Q: What chemical problem does this site on the MoaF-related domain-containing protein from Nocardia pose for a nanobody?

A: The surface is mostly strands, where leucines and glycines lie among arginines and glutamates, with a charged loop alongside. A binder has to cover greasy patches without burying the neighbouring charges unpaired. All structures and outcomes here come from computation, and none has been measured.

Q: The target is: MTDAALPRPAAGWSARLYSTEERGSSMALRVFGSRFLAYMDDYVAALGYESEFRLTITVLEGADAGRRETVEIAMVELRPGLFFNTWRERCGTVVMQIADFPNGVVRAVFVPAGGEAVIRSGTLRLLGTDRDD

The starting nanobody is: QVQLQESGGGLVQAGGSLRLSCAVSGISVSRSIMYWYRQAPGKQRELVAIIFIGGVIFYADSAKGRFTISRDNTKNTVYLQMDNLKPEDTAVYYCNADRNFRDYWGQGTQVTVSS

Predicted starting complex, target first:
Amino acid sequence: MTDAALPRPAAGWSARLYSTEERGSSMALRVFGSRFLAYMDDYVAALGYESEFRLTITVLEGADAGRRETVEIAMVELRPGLFFNTWRERCGTVVMQIADFPNGVVRAVFVPAGGEAVIRSGTLRLLGTDRDD
Amino acid sequence: QVQLQESGGGLVQAGGSLRLSCAVSGISVSRSIMYWYRQAPGKQRELVAIIFIGGVIFYADSAKGRFTISRDNTKNTVYLQMDNLKPEDTAVYYCNADRNFRDYWGQGTQVTVSS
Repeated sequence: MTDAALPRPAAGWSARLYSTEERGSSMALRVFGSRFLAYMDDYVAALGYESEFRLTITVLEGADAGRRETVEIAMVELRPGLFFNTWRERCGTVVMQIADFPNGVVRAVFVPAGGEAVIRSGTLRLLGTDRDD
Repeated sequence: QVQLQESGGGLVQAGGSLRLSCAVSGISVSRSIMYWYRQAPGKQRELVAIIFIGGVIFYADSAKGRFTISRDNTKNTVYLQMDNLKPEDTAVYYCNADRNFRDYWGQGTQVTVSS
């Protein structure tokens, strides 16, 4: 089982840095307070992980492009930098996401209200960390 | 106190150009995600363009090739250059800022494109 049941250090958990590589160099990666471009099979979205409880989604390309909404997300760290995440979108779609932030890969299942589950795969690219307070 | 003020709207003939400005105070545009939205009468507000903190830019399909978003960090101002305007571009255009996952909106500026 993951360490999701352990108490979280207040500043340390939300400011946790993970090692990742870019252009052959090891770099620090922060998940909470950061935004990522998700390049999925049939769409592009910006995903802002404000905290372990709040996610902002902006659809940039594909069906529903232009949609921006903030959802309550549940995040479980399975291994350092590897997360299992779930949320419900305003339209009723439930999303279950496996995100490997250090390796920049993502897979998600979308379950629309009254519809068939759709599996999408893609990559995550760090846009930046826009919180510094 | 955060304020966003759009300007530069007006009446223009089809095929013409306008440059919208969004003057921002109380937050830094360089540390914000900046958006342009528009809303035509009887329609829902729609995204037009985005410039992210790191300079990555996205445009809605209706804007690609005709509109250019940019910013001037020394003036704390965001622009939307709108070329080859069409009557369907008629709308109120809104500037929107996302700073630290907090949302700020301007009051909008009217753009009217006549044939």

How are residues numbered?

A: Sequentially along each chain, with no antibody numbering scheme. Every change is made to the binder and compared with the running best, initially the starting design.

Q: The first round tries F58V in CDR2. How does it fare?

A: It comes out far behind in the prediction. The binder's Phe58 lies against the target's Leu37, Val44, Leu60 and Glu61, whereas valine yields no reliable model of the complex. Its short, branched side chain probably cannot reach across that largely hydrophobic patch.

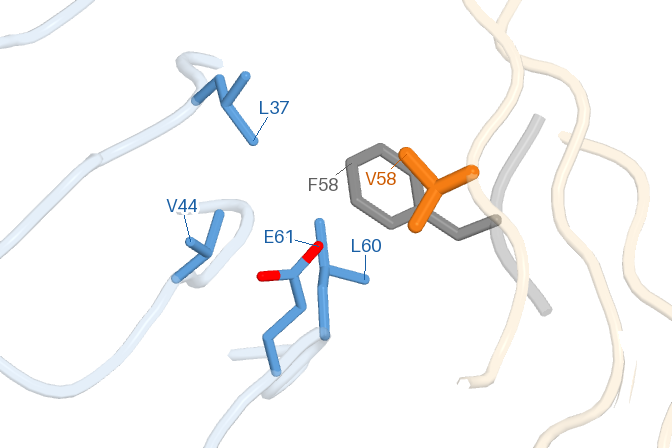
F58V is shown near the target's Leu37, Val44, Leu60 and Glu61, with the old side chain in gray, the new one in orange and target residues in blue. Only one of the repeated predictions is pictured each time, with dashes for its possible hydrogen bonds; the text follows the consensus of the predictions, so the two can differ.

Q: What about I50L, also in CDR2?

A: The prediction puts it behind. The binder's Ile50 only grazes the target's Thr58 and Leu60, and leucine grazes Leu60 alone. Such faint contacts explain little, though isoleucine's preference for strands may matter.

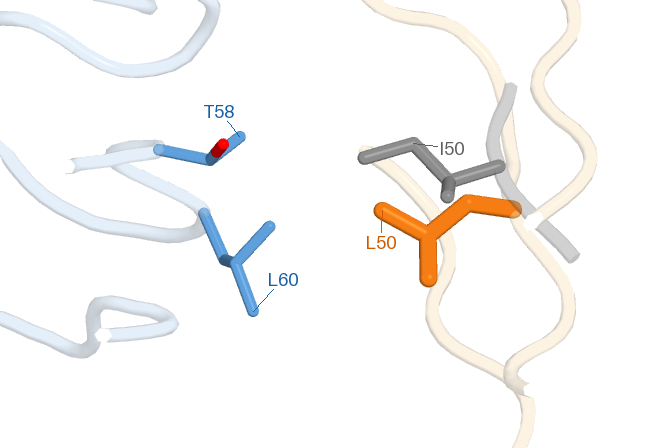
I50L is shown beside the target's Thr58 and Leu60.

Q: And Y35K in CDR1?

A: That comes out behind in the prediction. The binder's Tyr35 rests against the target's Arg68 and hydrogen bonds to it. Lysine instead brings a positive charge near that arginine, and repulsion is a likely cost. The binder's Asn96 also loses its hydrogen bond to Arg68, and its Leu47 leaves the target's Gly66.

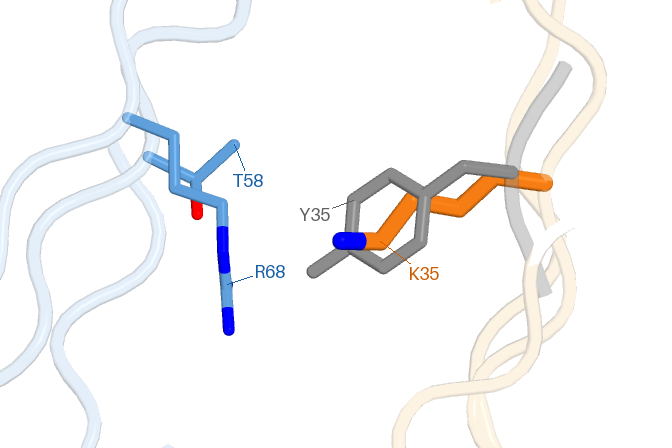
Y35K appears with the target's Thr58 and Arg68.

Q: What does F58N do?

A: It falls behind in the prediction. Asparagine keeps contact with the target's Leu60 and hydrogen bonds to Glu61, but gives up the ring's contacts with Leu37 and Val44. The polar bond may make up part of the loss, since a modelled complex survives here, unlike with valine.

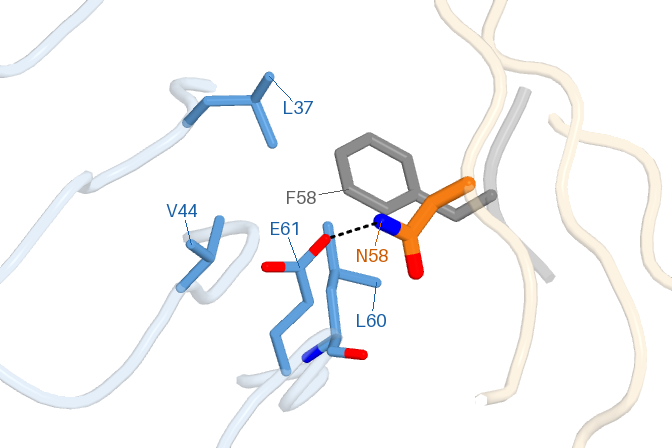
F58N is drawn among the target's Leu37, Val44, Leu60 and Glu61.

Q: How does I33K in CDR1 compare?

A: In the prediction it lands far behind. The binder's Ile33 sits against the target's Arg35, and with lysine no dependable binding arrangement emerges. Arginine offers nonpolar surface as well as charge, so isoleucine can nestle against it, while lysine would probably be repelled.

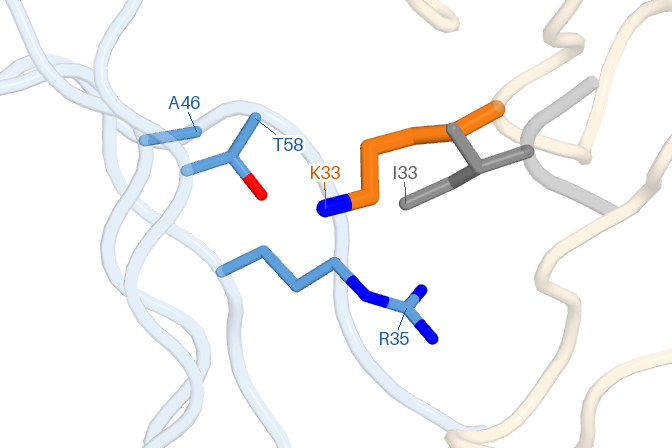
I33K is shown near the target's Arg35, Ala46 and Thr58.

Q: Turning to CDR3, what happens with F101I?

A: It comes out far behind in the prediction. The binder's Phe101 lies over the target's Gly33 and Gly48 and against Arg35, Glu50 and Asp130. Isoleucine leaves the placement uncertain. Glycines leave room for a flat ring to approach a strand's backbone, a fit that a branched side chain presumably cannot copy.

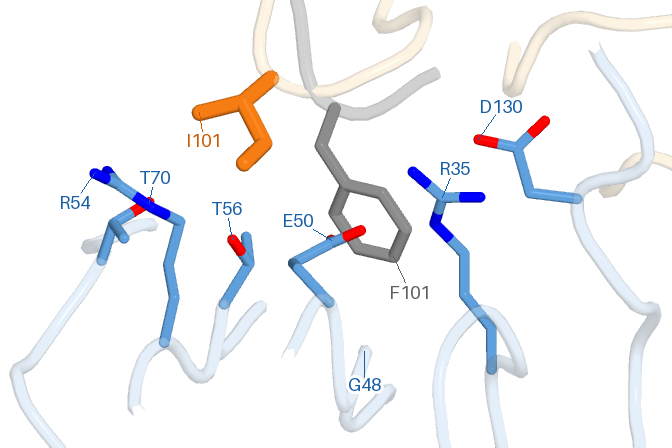
F101I appears with target residues including Arg35, Gly48, Glu50 and Asp130.

Q: And F101Y?

A: This too is far behind in the prediction. Tyrosine offers the same ring with a hydroxyl added, yet gives no trustworthy complex in place of phenylalanine's fit around the target's Gly33, Arg35 and Gly48. The extra polar group may be hard to accommodate, but there are no reliable contacts to confirm that.

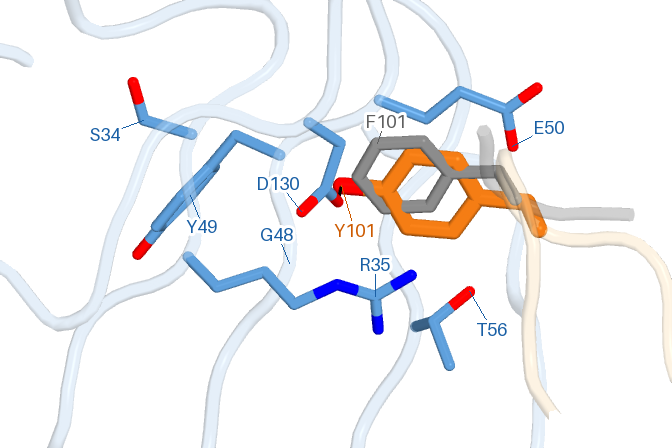
F101Y is drawn with target residues including Arg35, Gly48, Tyr49 and Glu50.

Q: Back in CDR2, what comes of V56D?

A: It comes out far ahead in the prediction and becomes the running best. The binder's Val56 simply touches the target's Leu127. Aspartate keeps that contact and adds a salt bridge to the target's Arg125. The binder's Gly54 also gains a backbone-to-backbone hydrogen bond with Leu127, although its Phe58 loses touch with the target's Glu61. The charge pair probably helps settle CDR2 against this strand. Later rounds carry V56D.

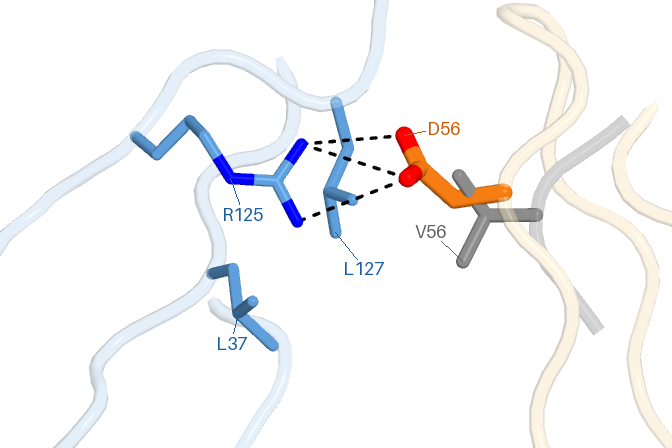
V56D is shown with the target's Leu37, Arg125 and Leu127.

Q: What does F52P do in the same loop?

A: It trails the running best in the prediction. The binder's Phe52 spans the target's Ala46, Leu60 and Leu127, while proline reaches only Leu127, and the nanobody shifts. Its Ile33 now touches Leu127, and its Ile53 makes a backbone hydrogen bond there and meets the target's Gly128. However, the binder's Tyr35 and Leu47 come away from the target's Arg68 and Gly66. The new contacts apparently do not repay those lost.

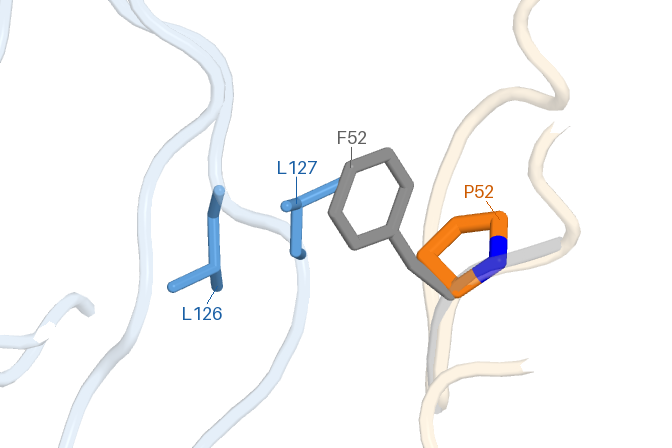
F52P is shown near the target's Leu126 and Leu127, with the old binder laid onto the new pose.

Q: How about F58L?

A: The prediction places it far behind. In the running best, the binder's Phe58 rests on the target's Leu60, and leucine there produces no convincing complex. Together with valine, this suggests that hydrophobicity alone is insufficient and that the ring's shape matters.

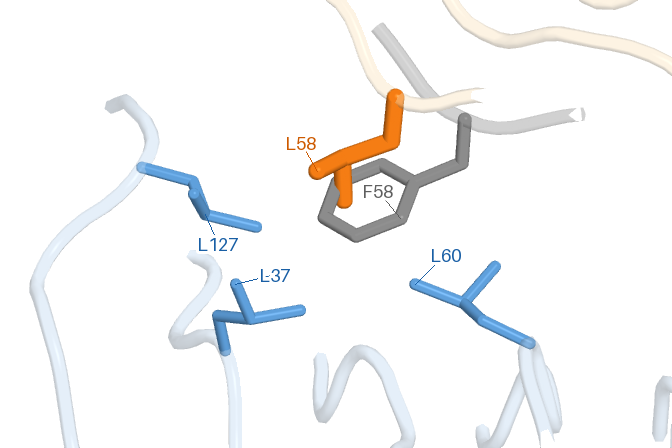
F58L appears beside the target's Leu37, Leu60 and Leu127.

Q: What follows from D98V in CDR3?

A: The design drops far behind in the prediction. The binder's Asp98 forms a salt bridge with the target's Arg35, while sitting near the like-charged target residue Asp130. With valine, the model cannot settle on a placement. Pairing with the arginine seems to matter more than relieving the nearby repulsion.

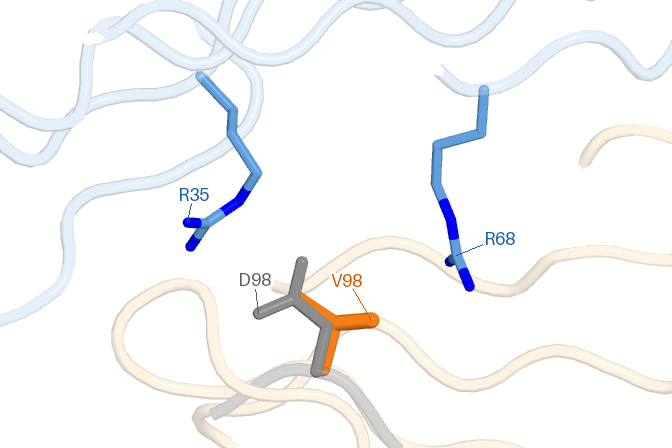
D98V is drawn with the target's Arg35 and Arg68.

Q: And F58P?

A: That comes out far behind in the prediction. Proline touches the target's Leu37 instead of Leu60. The binder's Ile50 now meets Leu60 and its Arg99 pairs with the target's Asp132, but the backbone bond from the binder's Gly54 to the target's Leu127 disappears. Besides removing the aromatic ring, proline may distort the binder's backbone.

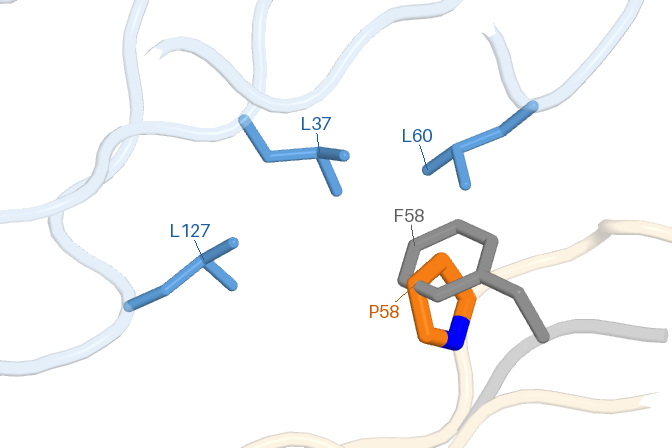
F58P is shown with the target's Leu37, Leu60 and Leu127.

Q: Where does F52T end up?

A: Far behind in the prediction. Threonine loses the ring's contact with the target's Ala46 and only brushes Leu60 and Leu127. The binder's Tyr35, Ile50 and Ile53 pick up the target's Thr58, Leu60 and Leu127, respectively. Meanwhile the binder's Ile53 leaves the target's Asp130, and its Gly54 and Asp56 lose their backbone bond and packing with Leu127. Like proline, threonine seems too small to fill the space between the leucines.

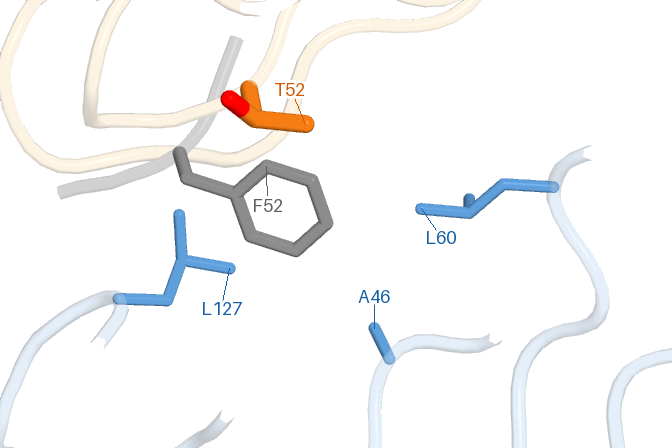
F52T appears among the target's Ala46, Leu60 and Leu127.

Q: What is the result of I33P?

A: It comes out behind in the prediction. Proline, like isoleucine, leans on the target's Arg35. The binder's Asp98 even gains a backbone hydrogen bond to Arg35 and a salt bridge to the target's Arg68, and escapes the target's Asp130. The binder's Arg99 also pairs with the target's Asp133. These contacts do not explain the setback, though proline may strain CDR1.

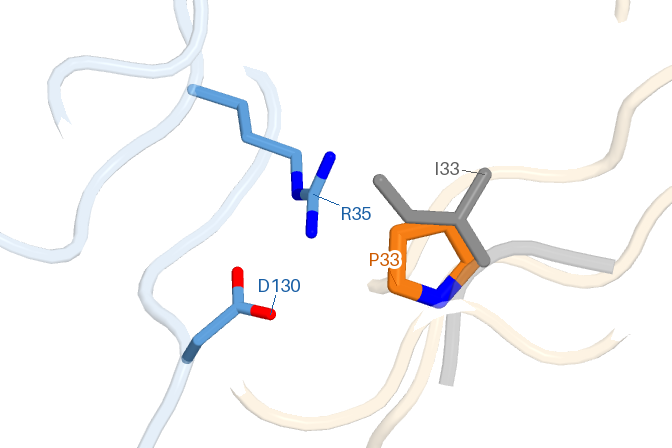
I33P is drawn beside the target's Arg35 and Asp130.

Q: What about G54L in CDR2?

A: It comes out ahead in the prediction and takes over as the running best. The binder's Gly54 contributes only its backbone hydrogen bond with the target's Leu127. Leucine preserves that bond and settles against the target's Leu126, Leu127 and Gly128. The gain probably comes from covering more nonpolar surface without upsetting the backbone pairing. G54L is carried forward with V56D.

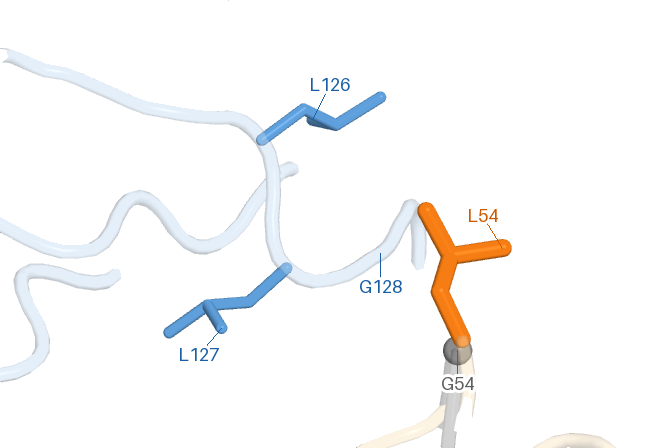
G54L is shown against the target's Leu126, Leu127 and Gly128.

Q: How does F101A fare on that design?

A: The prediction leaves it far behind. The binder's Phe101 now touches the target's Thr56 as well as Gly33, Arg35, Gly48, Glu50 and Asp130. Alanine gives no credible docking, presumably because a methyl group leaves most of that space empty.

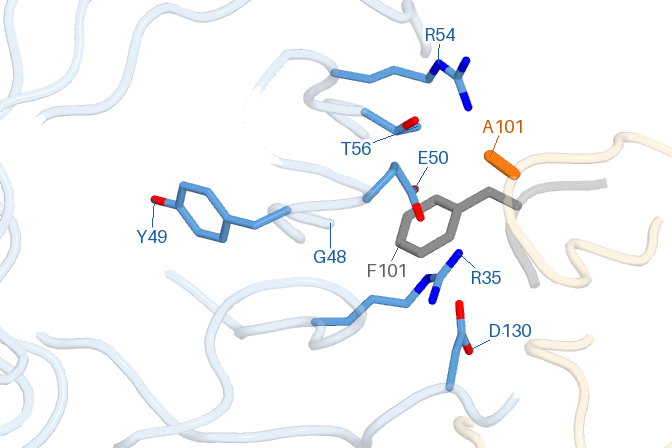
F101A appears with target residues including Arg35, Gly48, Glu50, Thr56 and Asp130.

Q: And F101Y, this time with both CDR2 changes present?

A: Again it comes out far behind in the prediction. Here tyrosine does find a modelled position, against the target's Arg35, Gly48, Glu50 and Thr56, with hydrogen bonds to Arg35 and the backbone of Tyr49 and Glu50. It lacks phenylalanine's contacts with Gly33 and Asp130. The hydroxyl may displace the ring, or cost more to bury than its bonds return.

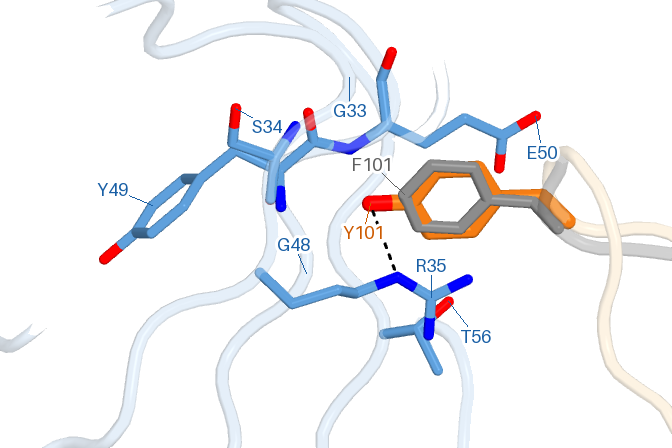
F101Y is drawn with target residues including Gly33, Arg35, Gly48, Tyr49, Glu50 and Thr56.

Q: Which design is best overall?

A: The one carrying V56D and G54L. It comes out far ahead of the start in the prediction, with a confidently modelled interface.

Its sequence is: QVQLQESGGGLVQAGGSLRLSCAVSGISVSRSIMYWYRQAPGKQRELVAIIFILGDIFYADSAKGRFTISRDNTKNTVYLQMDNLKPEDTAVYYCNADRNFRDYWGQGTQVTVSS

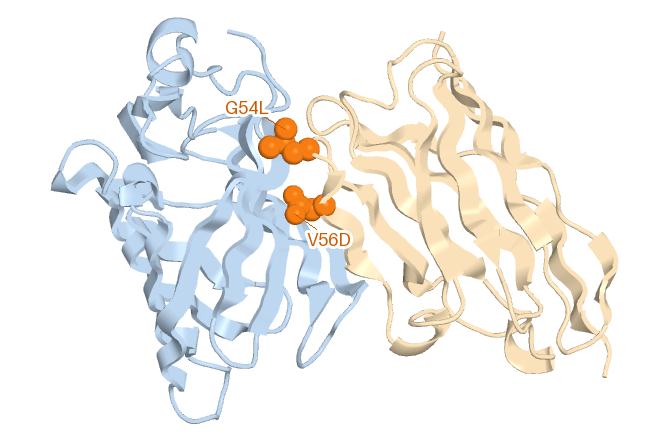
The whole final complex shows the target in pale blue and the binder in pale orange, with the side chains that differ from the start as orange spheres.

Q: What does this target want from a binder?

A: The predictions favor phenylalanine at binder positions 52, 58 and 101. Phe52 spans the target's Ala46, Leu60 and Leu127, Phe58 covers Leu60, and Phe101 fills the glycine-lined surface beside Arg35.

They also favor suitable partners for the target's arginines: the binder's Asp56 for Arg125, its Asp98 and nonpolar Ile33 for Arg35, and its Tyr35 for Arg68. The binder's Tyr37, Asn96 and Asp103 also engage Arg68 in the model, though they remain untested. At binder position 54, a leucine that covers the target's Leu126 to Gly128 while keeping the backbone hydrogen bond is preferred to glycine.

The predictions count against lysine near the target's arginines, smaller replacements for the phenylalanines and a hydroxyl on the binder's Phe101. They also disfavor proline at binder positions 33, 52 and 58, and leucine at 50. Added polar contacts appear most useful when the existing packing stays largely in place.